# Designing a minibinder against a restriction-modification specificity protein

Let's begin with a tryptophan, the only one in our target, which sits on a strand at one end of a mostly helical site. The target is a bacterial Type I restriction modification DNA specificity domain-containing protein, and our binder is a helical miniprotein of 81 residues. None of these binders has been made or tested, so every structure and binding effect is a prediction.

Here is the target: MFIDNAASNWKEGTLSDIADIIMGQSPSGSSYNEESIGTIFFQGRAEFGFRFPTVRLFTTEPKRMACANDTLTSVRAPVGDLNVAHTDCCIGRGLAAIHSKTNHQSFVLYTMFSLKKQLDVFNGEGTVFGSINRNSLNVMPILIPSDEKLDEFEGIVAPMDTAIRNNYDEICRLQQIRDSLLPKLMSGEIDVSDIEL

And here is the starting binder: NGYVKMAKDVLEELEEDGADFEEAKRKFMKVMKDYKKDVMKMYDDGDIDPDEAIEELEIMFALMQEFFKRLLHKMMENAKQ

Folding the sequences together gives this model.
């Protein structure tokens, strides 16, 4: 049925009406490490995966934090790539975090997908124009459903986003098993008959 | 594979005029749940290795993300009416 999609319930607004935008700030380069010391740190778009960024860097001096499930968008070269924070993390100068004001984080994520063409304007011809600032993000025009429709959307989509997260966690476990197991099999430390997968 | 075909069939149903979004979501989620259950059982039974299981879970990622993108697009199209 399409009754719950009535156009009269959607109002014109801006991204800042539904979300807080946290522009990243890179810590000092001397604070970076790959030794898992301190806070997970994402410098920019290069760490983005299919849904969640690949953890590589940590910082002992986090400057700007994103919360788990925040929508992450690249704000420099290129603008408008999207990922989701898997856990709380530090975000660098190339990223912004888009955090729902009302705990409708799935709606925020898919709203950002709907803005991809508008965000592409800030890439220009892939040159000097490869950045977007906080003010430009704040005023991005969007359609905002009624509170009832917003809750309905979130109720449908958030469980599916949770399923995606659970699949990702399973992939991570399988990768850890593969990466831990192979060296031990080659060295003879583990018999394959004892491996629990 | 059979699950991918079933998922794609639901994606096509979602694109139809007058599509029932709740029914499409229910069908799609059931296909994804059954798909994951079978993959993890095959892995637990030793029928597939971790790389094979990862590949299947990545296919599920792609299908789920495509469904959500289409669902929001259709909801936004209806909102413009």
């Amino acid at each position: 049925m399409f009754i719950d999609n009535a156009a009269s319930n959607w109002k014109e607004g801006t991204l800042s009406d539904i979300a807080d935008i946290i522009m990243g700030q890179s810590p000092s380069g001397s604070s970076y490490n790959e030794e898992s010391i301190g806070t997970i740190f994402f410098q920019g778009r290069a760490e983005f995966g299919f849904r969640f960024p690949t953890v590589r860097l940590f910082t002992t001096e986090p400057k700007r934090m994103a919360c788990a499930n925040d929508t992450l968008t690249s704000v420099r070269a290129p603008v408008g790539d999207l990922n989701v924070a898997h856990t709380d993390c530090c975000i660098g100068r190339g990223l912004a975090a888009i955090h729902s004001k009302t705990n409708h984080q799935s709606f925020v994520l898919y709203t950002m997908f709907s803005l991809k063409k508008q965000l592409d304007v800030f890439n220009g011809e892939g040159t000097v124009f490869g950045s977007i600032n906080r003010n430009s993000l704040n005023v991005m025009p969007i359609l905002i459903p009624s509170d009832e429709k917003l809750d309905e959307f979130e109720g449908i989509v958030a469980p599916m986003d949770t399923a995606i997260r659970n699949n990702y966690d399973e992939i991570c476990r399988l990768q850890q098993i593969r990466d831990s197991l192979l060296p031990k099999l080659m060295s003879g430390e583990i018999d394959v008959s004892d491996i629990e997968l | 594979n059979g699950y991918v075909k079933m998922a794609k069939d639901v994606l096509e149903e979602l694109e139809e005029d007058g599509a029932d979004f709740e029914e499409a979501k229910r069908k799609f989620m059931k296909v994804m749940k059954d798909y994951k259950k079978d993959v993890m059982k095959m892995y637990d039974d030793g029928d597939i290795d971790p790389d094979e299981a990862i590949e299947e879970l990545e296919i599920m990622f792609a299908l789920m993300q495509e469904f959500f993108k289409r669902l929001l697009h259709k909801m936004m199209e209806n909102a413009k009416q």

The binder's third helix supplies most of the interface. It runs from a salt bridge with target Arg178, past hydrophobic target residues such as Ile171, Ile164 and Phe153, to that tryptophan, Trp10. The second helix lies alongside, reaching target Met160, Asn167 and Leu174. We compare each design with the best so far, which I call the reference, beginning with the starting binder.

1. According to the prediction, the E58Y variant binds no differently from the reference. On the third helix, binder Glu58 only grazes target Ile171, whereas tyrosine packs against it. An added contact need not bring a benefit, and we keep glutamate.

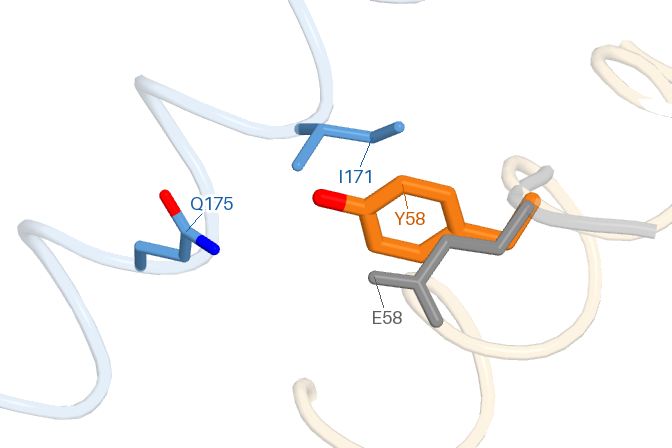
E58Y beside target Ile171 and Gln175, with the old side chain gray, the new one orange and target residues blue. Throughout, dashed lines are the polar contacts of just the one model drawn; some don't hold up in repeat predictions, and the text doesn't count them.

2. With P50F in place, predicted binding is far weaker than for the reference. Binder Pro50, early in the third helix, lightly touches target Leu174 and Arg178. With phenylalanine, the binder cannot be placed reliably, so we have no new contacts to read. Perhaps the ring is too bulky, or proline helps start the helix. Proline stays.

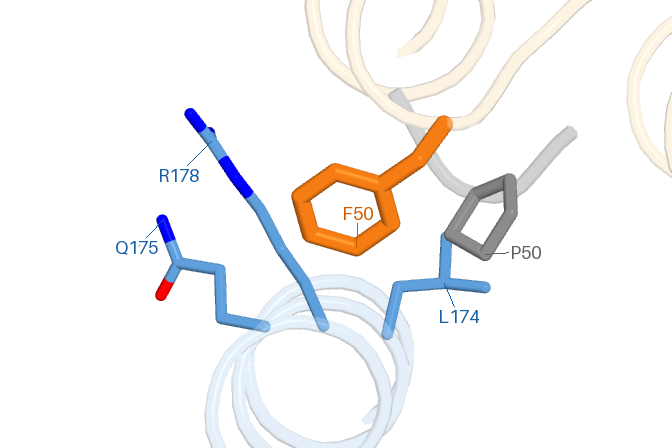
P50F with target Leu174, Gln175 and Arg178.

3. Variant D20G, modelled against the target, shows essentially no change in affinity. Neither aspartate nor glycine holds a target contact from this binder loop. Elsewhere, binder Gln65 picks up packing on target Phe113, to no evident advantage, and the reference stands.

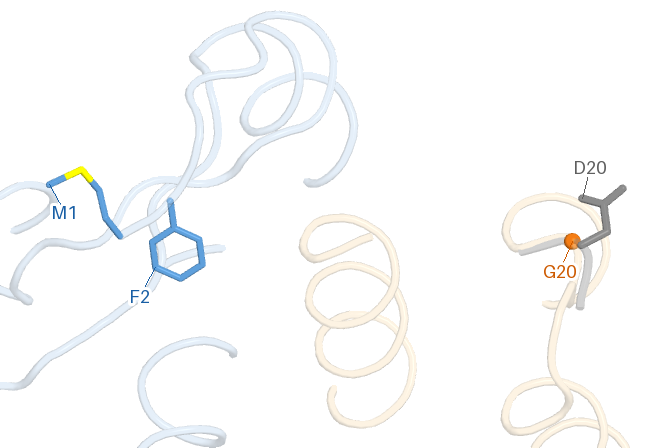
D20G shown with target Met1 and Phe2.

4. The A19F variant looks, in the prediction, like neither a better nor a worse binder than the reference. We are in the same loop, and the large ring finds no more lasting contact than alanine does. Binder Gln65 again meets target Phe113, but we keep alanine.

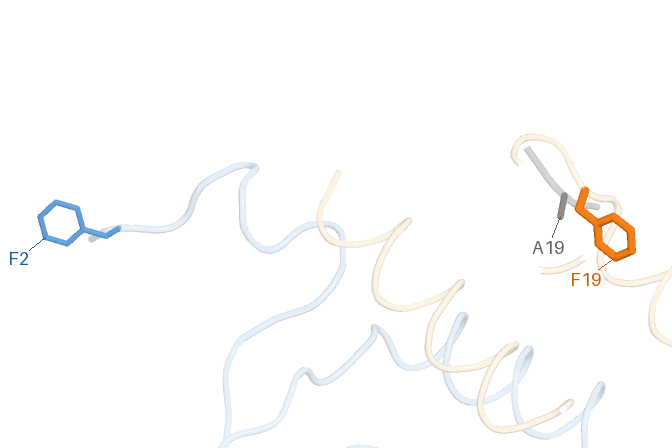
A19F shown with target Phe2.

5. For mutant E22Q, predicted target binding is preserved. Binder Glu22, on the second helix, brushes target Ile156, and glutamine rests against it more fully. A neutral amide may sit more easily beside a hydrophobic side chain, but the substitution earns no place in the reference.

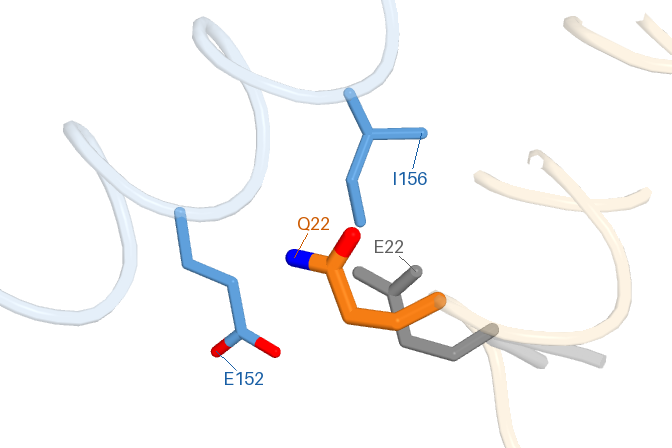
E22Q near target Glu152 and Ile156.

6. According to the prediction, the F21L variant binds worse than the reference. Neither side chain at this second-helix position consistently reaches the target, so the contacts don't explain the loss. The ring may support the binder's own fold, and we retain it.

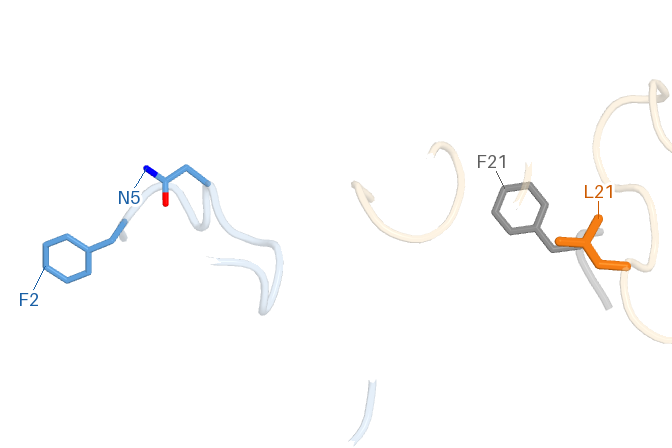
F21L with target Phe2 and Asn5.

7. With L57Y in place, computed binding is about the same as for the reference. Binder Leu57, on the third helix, lies against target Glu170 and Ile171. Tyrosine keeps both and extends to target Asn167. There seems to be room for a ring, but leucine does as well and stays.

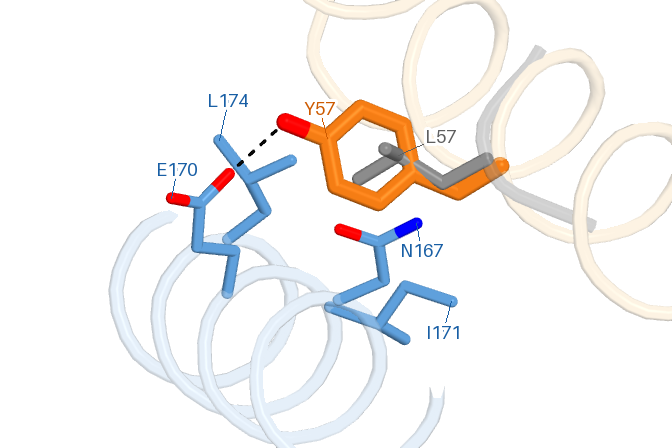
L57Y among target Asn167, Glu170, Ile171 and Leu174.

8. Variant F21H, modelled against the target, shows a loss in affinity. Histidine, like binder Phe21, makes no persistent target contact. Since both leucine and a smaller, polar ring fall short, I suspect this position benefits from a large hydrophobic ring. We keep phenylalanine.

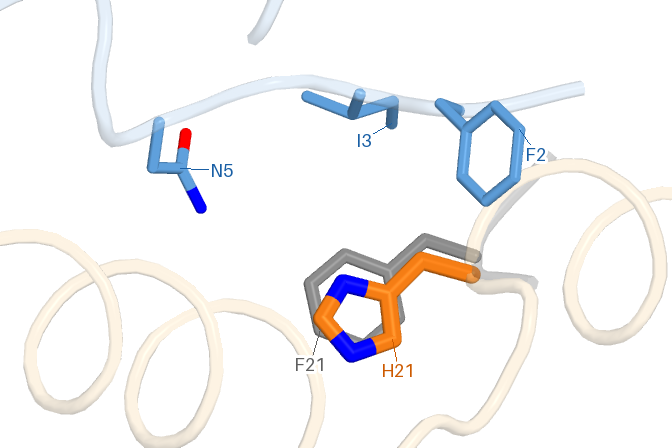
F21H with target Phe2, Ile3 and Asn5.

9. The I54L variant looks like a worse binder than the reference in the prediction. From the third helix, binder Ile54 nestles against target Ile171, Leu174 and Gln175. Leucine only skims Ile171 and Gln175, and binder Leu57 loses its contact with target Glu170. These side chains are isomers, so the position of the branch probably decides the fit. Isoleucine stays.

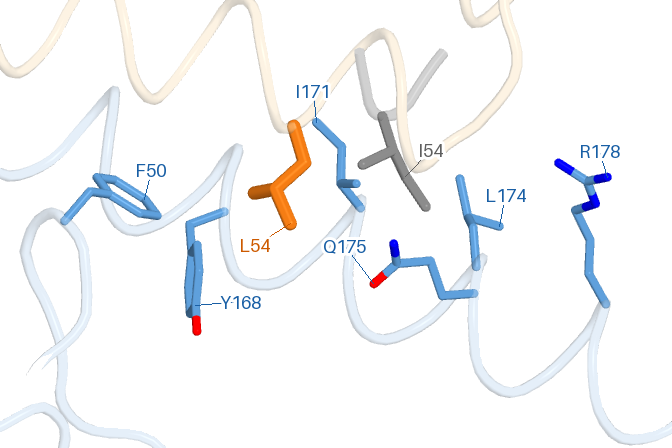
I54L among target Ile171, Leu174, Gln175 and their neighbours.

10. For mutant K36Y, predicted target binding is diminished. Binder Lys36 reaches from the second helix to hydrogen-bond with target Asn167, while tyrosine makes only glancing contact with target Asn167 and Glu170. Binder Met64 gains packing on target Ala163, apparently too little to repay the lost bond, so we keep lysine.

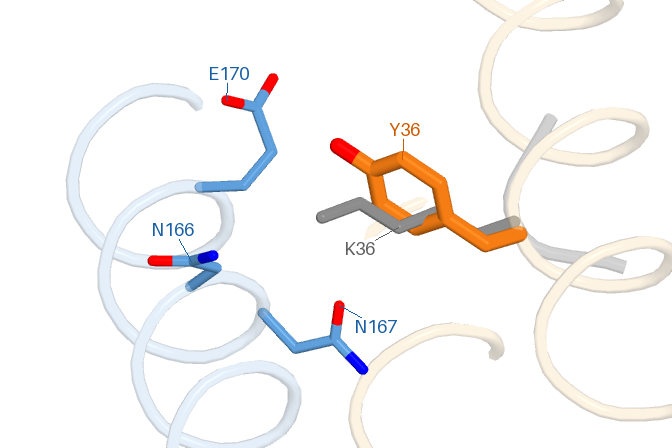
K36Y beside target Asn166, Asn167 and Glu170.

11. According to the prediction, the Y43M variant binds worse than the reference. Both side chains lean on target Leu174 from the second helix, and binder Gln65 even adds a contact with target Phe113. The contacts offer no clear reason for the loss, and tyrosine remains.

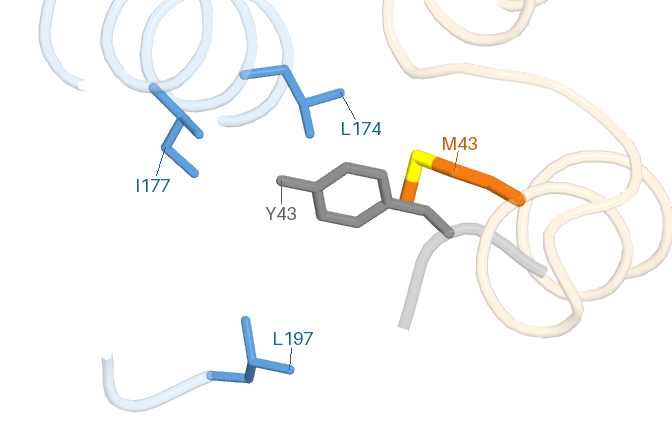
Y43M with target Leu174, Ile177 and Leu197.

12. With F68W in place, predicted binding is far stronger than for the reference. Binder Phe68, midway along the third helix, sits against target Tyr110, Val157, Met160, Asp161 and Ile164. Tryptophan packs against target Leu109, Phe113, Met160 and Ile164, and hydrogen-bonds to Asp161. Its ring NH, which phenylalanine lacks, plausibly suits a hydrophobic patch containing an acid.

The surroundings shift too. Binder Lys25 bonds to the backbone of target Ile156, and binder Asp51 and Phe61 gain packing on target Arg178 and Phe52, respectively, while binder Lys69 leaves target Phe113. This design becomes the reference.

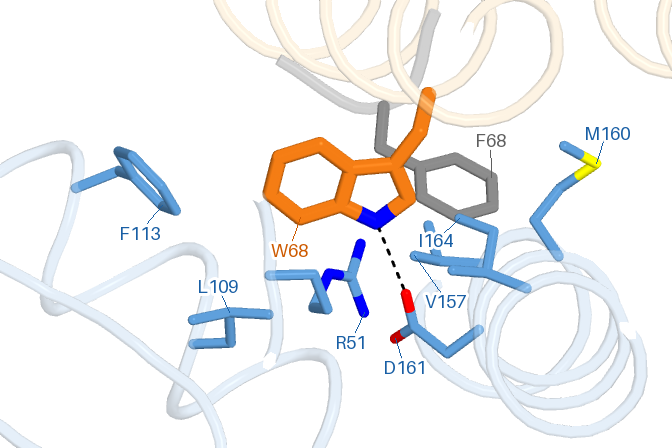
F68W among target Leu109, Phe113, Val157, Met160, Asp161 and Ile164.

13. Variant Y43M, now modelled with binder Trp68 present, shows essentially no change in affinity. Methionine again keeps tyrosine's contact with target Leu174. Binder Leu57 also reaches that leucine, while binder Phe61 loses target Arg51. We keep tyrosine, but notice that the cost of a substitution can depend on the rest of the binder.

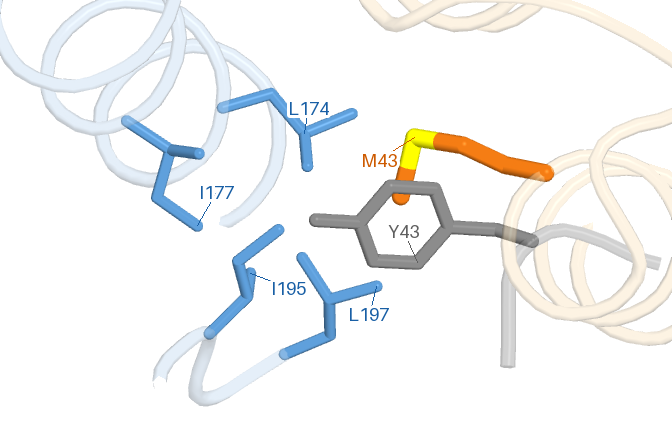
Y43M with target Leu174, Ile177, Ile195 and Leu197.

14. The F61N variant looks, by computation, like a better binder than the reference. On the third helix, binder Phe61 contacts target Phe50, Arg51, Phe52, Ile164 and Tyr168. Asparagine packs against target Phe50, Ile164 and Asn167, and hydrogen-bonds to Asn167 and the Ile164 backbone. Well-placed polar bonds may be worth more here than broad aromatic packing.

Meanwhile, binder Lys36 trades packing on target Glu170 for a renewed bond to Asn167, and binder Pro50 and Ile54 settle against target Leu174 and Ile171, respectively. Binder Asp51 and Met64 lose their respective packing on target Arg178 and Asn167. We carry F61N forward with F68W.

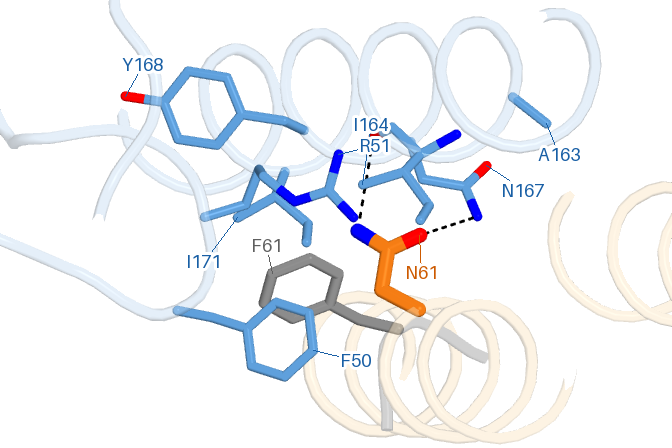
F61N among target Phe50, Arg51, Ile164, Asn167 and Tyr168.

15. For mutant Y43R, predicted target binding is preserved. Arginine rests on target Leu174 as tyrosine does, presumably through its aliphatic stem. Far away, the backbone of binder Ala79 loses a hydrogen bond to target Trp10. The reference is unchanged.

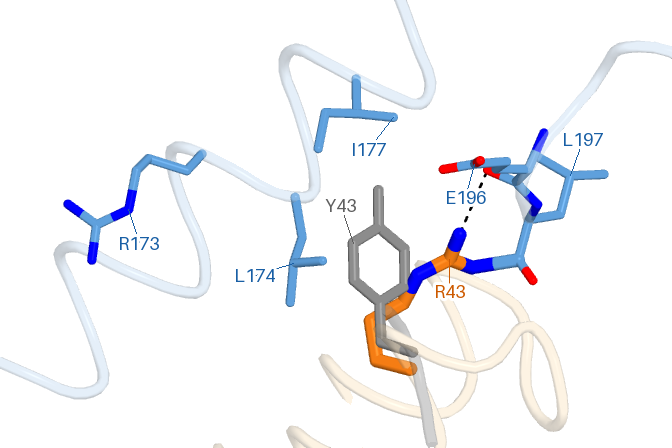
Y43R near target Arg173, Leu174, Ile177 and Glu196.

16. According to the prediction, the W68G variant binds better than the reference. Binder Trp68 at this point packs against target Leu109, Tyr110, Phe113 and Val157 and bonds to Asp161, whereas glycine scarcely reaches target Tyr110, Phe153 and Val157. Binder Pro50, Gln65 and Phe67 gain packing on target Arg178, Tyr110 and Ile156, respectively. Binder Met75 loses target Ile156, binder Met76 loses target Tyr110, and binder Ala79 loses its backbone bond to target Trp10.

These contacts don't readily explain the gain. Perhaps tryptophan's hydrogen bond gives it the advantage over phenylalanine, yet with binder Asn61 present, removing the ring altogether lets the helix settle differently. Glycine replaces tryptophan in the reference.

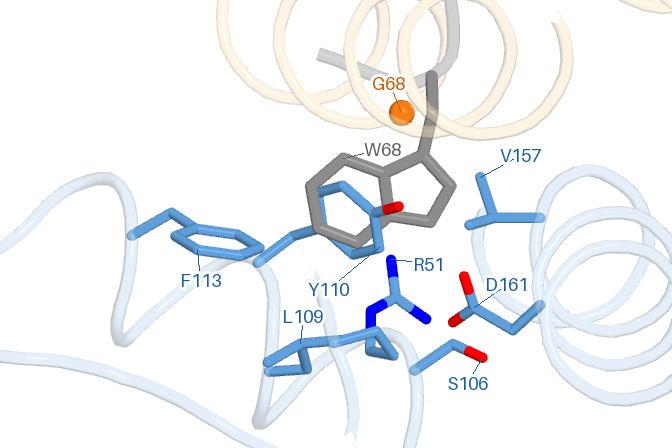
W68G among target Leu109, Tyr110, Phe113, Val157 and Asp161.

17. With F21Y in place, expected binding is about the same as for the reference. Both rings just brush target Glu152 and Ile156, and binder Met76 loses its packing on target Leu143. The result fits a preference for a six-membered aromatic ring here, although the reference has changed since leucine and histidine were tried. Phenylalanine stays.

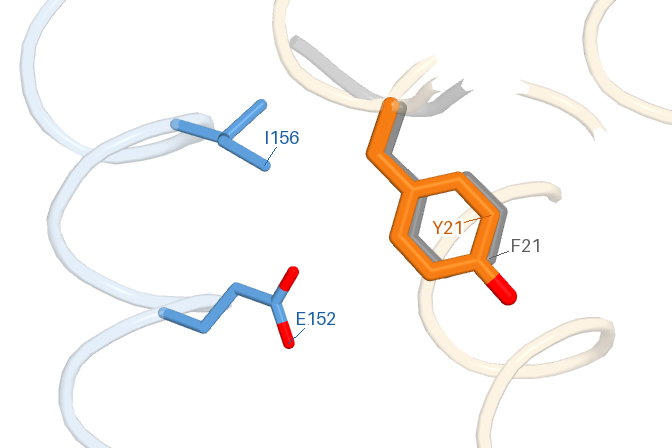
F21Y beside target Glu152 and Ile156.

So the best design overall is number 16, which is F61N/F68G relative to the start. It is predicted to bind far better than the starting binder, and its interface is modelled with confidence.

Here is its sequence: NGYVKMAKDVLEELEEDGADFEEAKRKFMKVMKDYKKDVMKMYDDGDIDPDEAIEELEIMNALMQEFGKRLLHKMMENAKQ

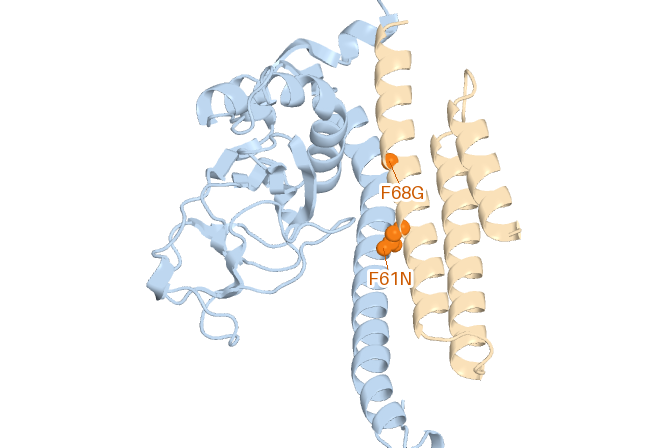
The final complex, with the target pale blue, the binder pale orange and the F61N/F68G positions as orange spheres.

What, then, does this target want? The predictions favor a long, largely hydrophobic helical face. Binder Ile54 and Leu57 cover target Ile171, binder Met64 and Phe67 cover target Met160, and binder Leu71, Leu72, Met75, Met76 and Ala79 gather around target Phe153 and Trp10. From the second helix, binder Lys25 and Met29 add packing on target Met160, and binder Tyr43 on target Leu174, where methionine or arginine is tolerated in later references. Most of these positions are never varied, so their case rests on modelled contacts alone.

Within that face, the predictions favor precise polar partners, especially binder Asn61 and Lys36 for target Asn167. Binder Asp51 also pairs with target Arg178, and binder Gln65 with target Arg51. At binder position 68, tryptophan beats phenylalanine alongside Phe61, and glycine beats tryptophan alongside Asn61, so size alone is a poor guide. Finally, on the binder, the predictions argue against phenylalanine in place of Pro50, leucine in place of Ile54, tyrosine in place of Lys36, and leucine or histidine in place of Phe21.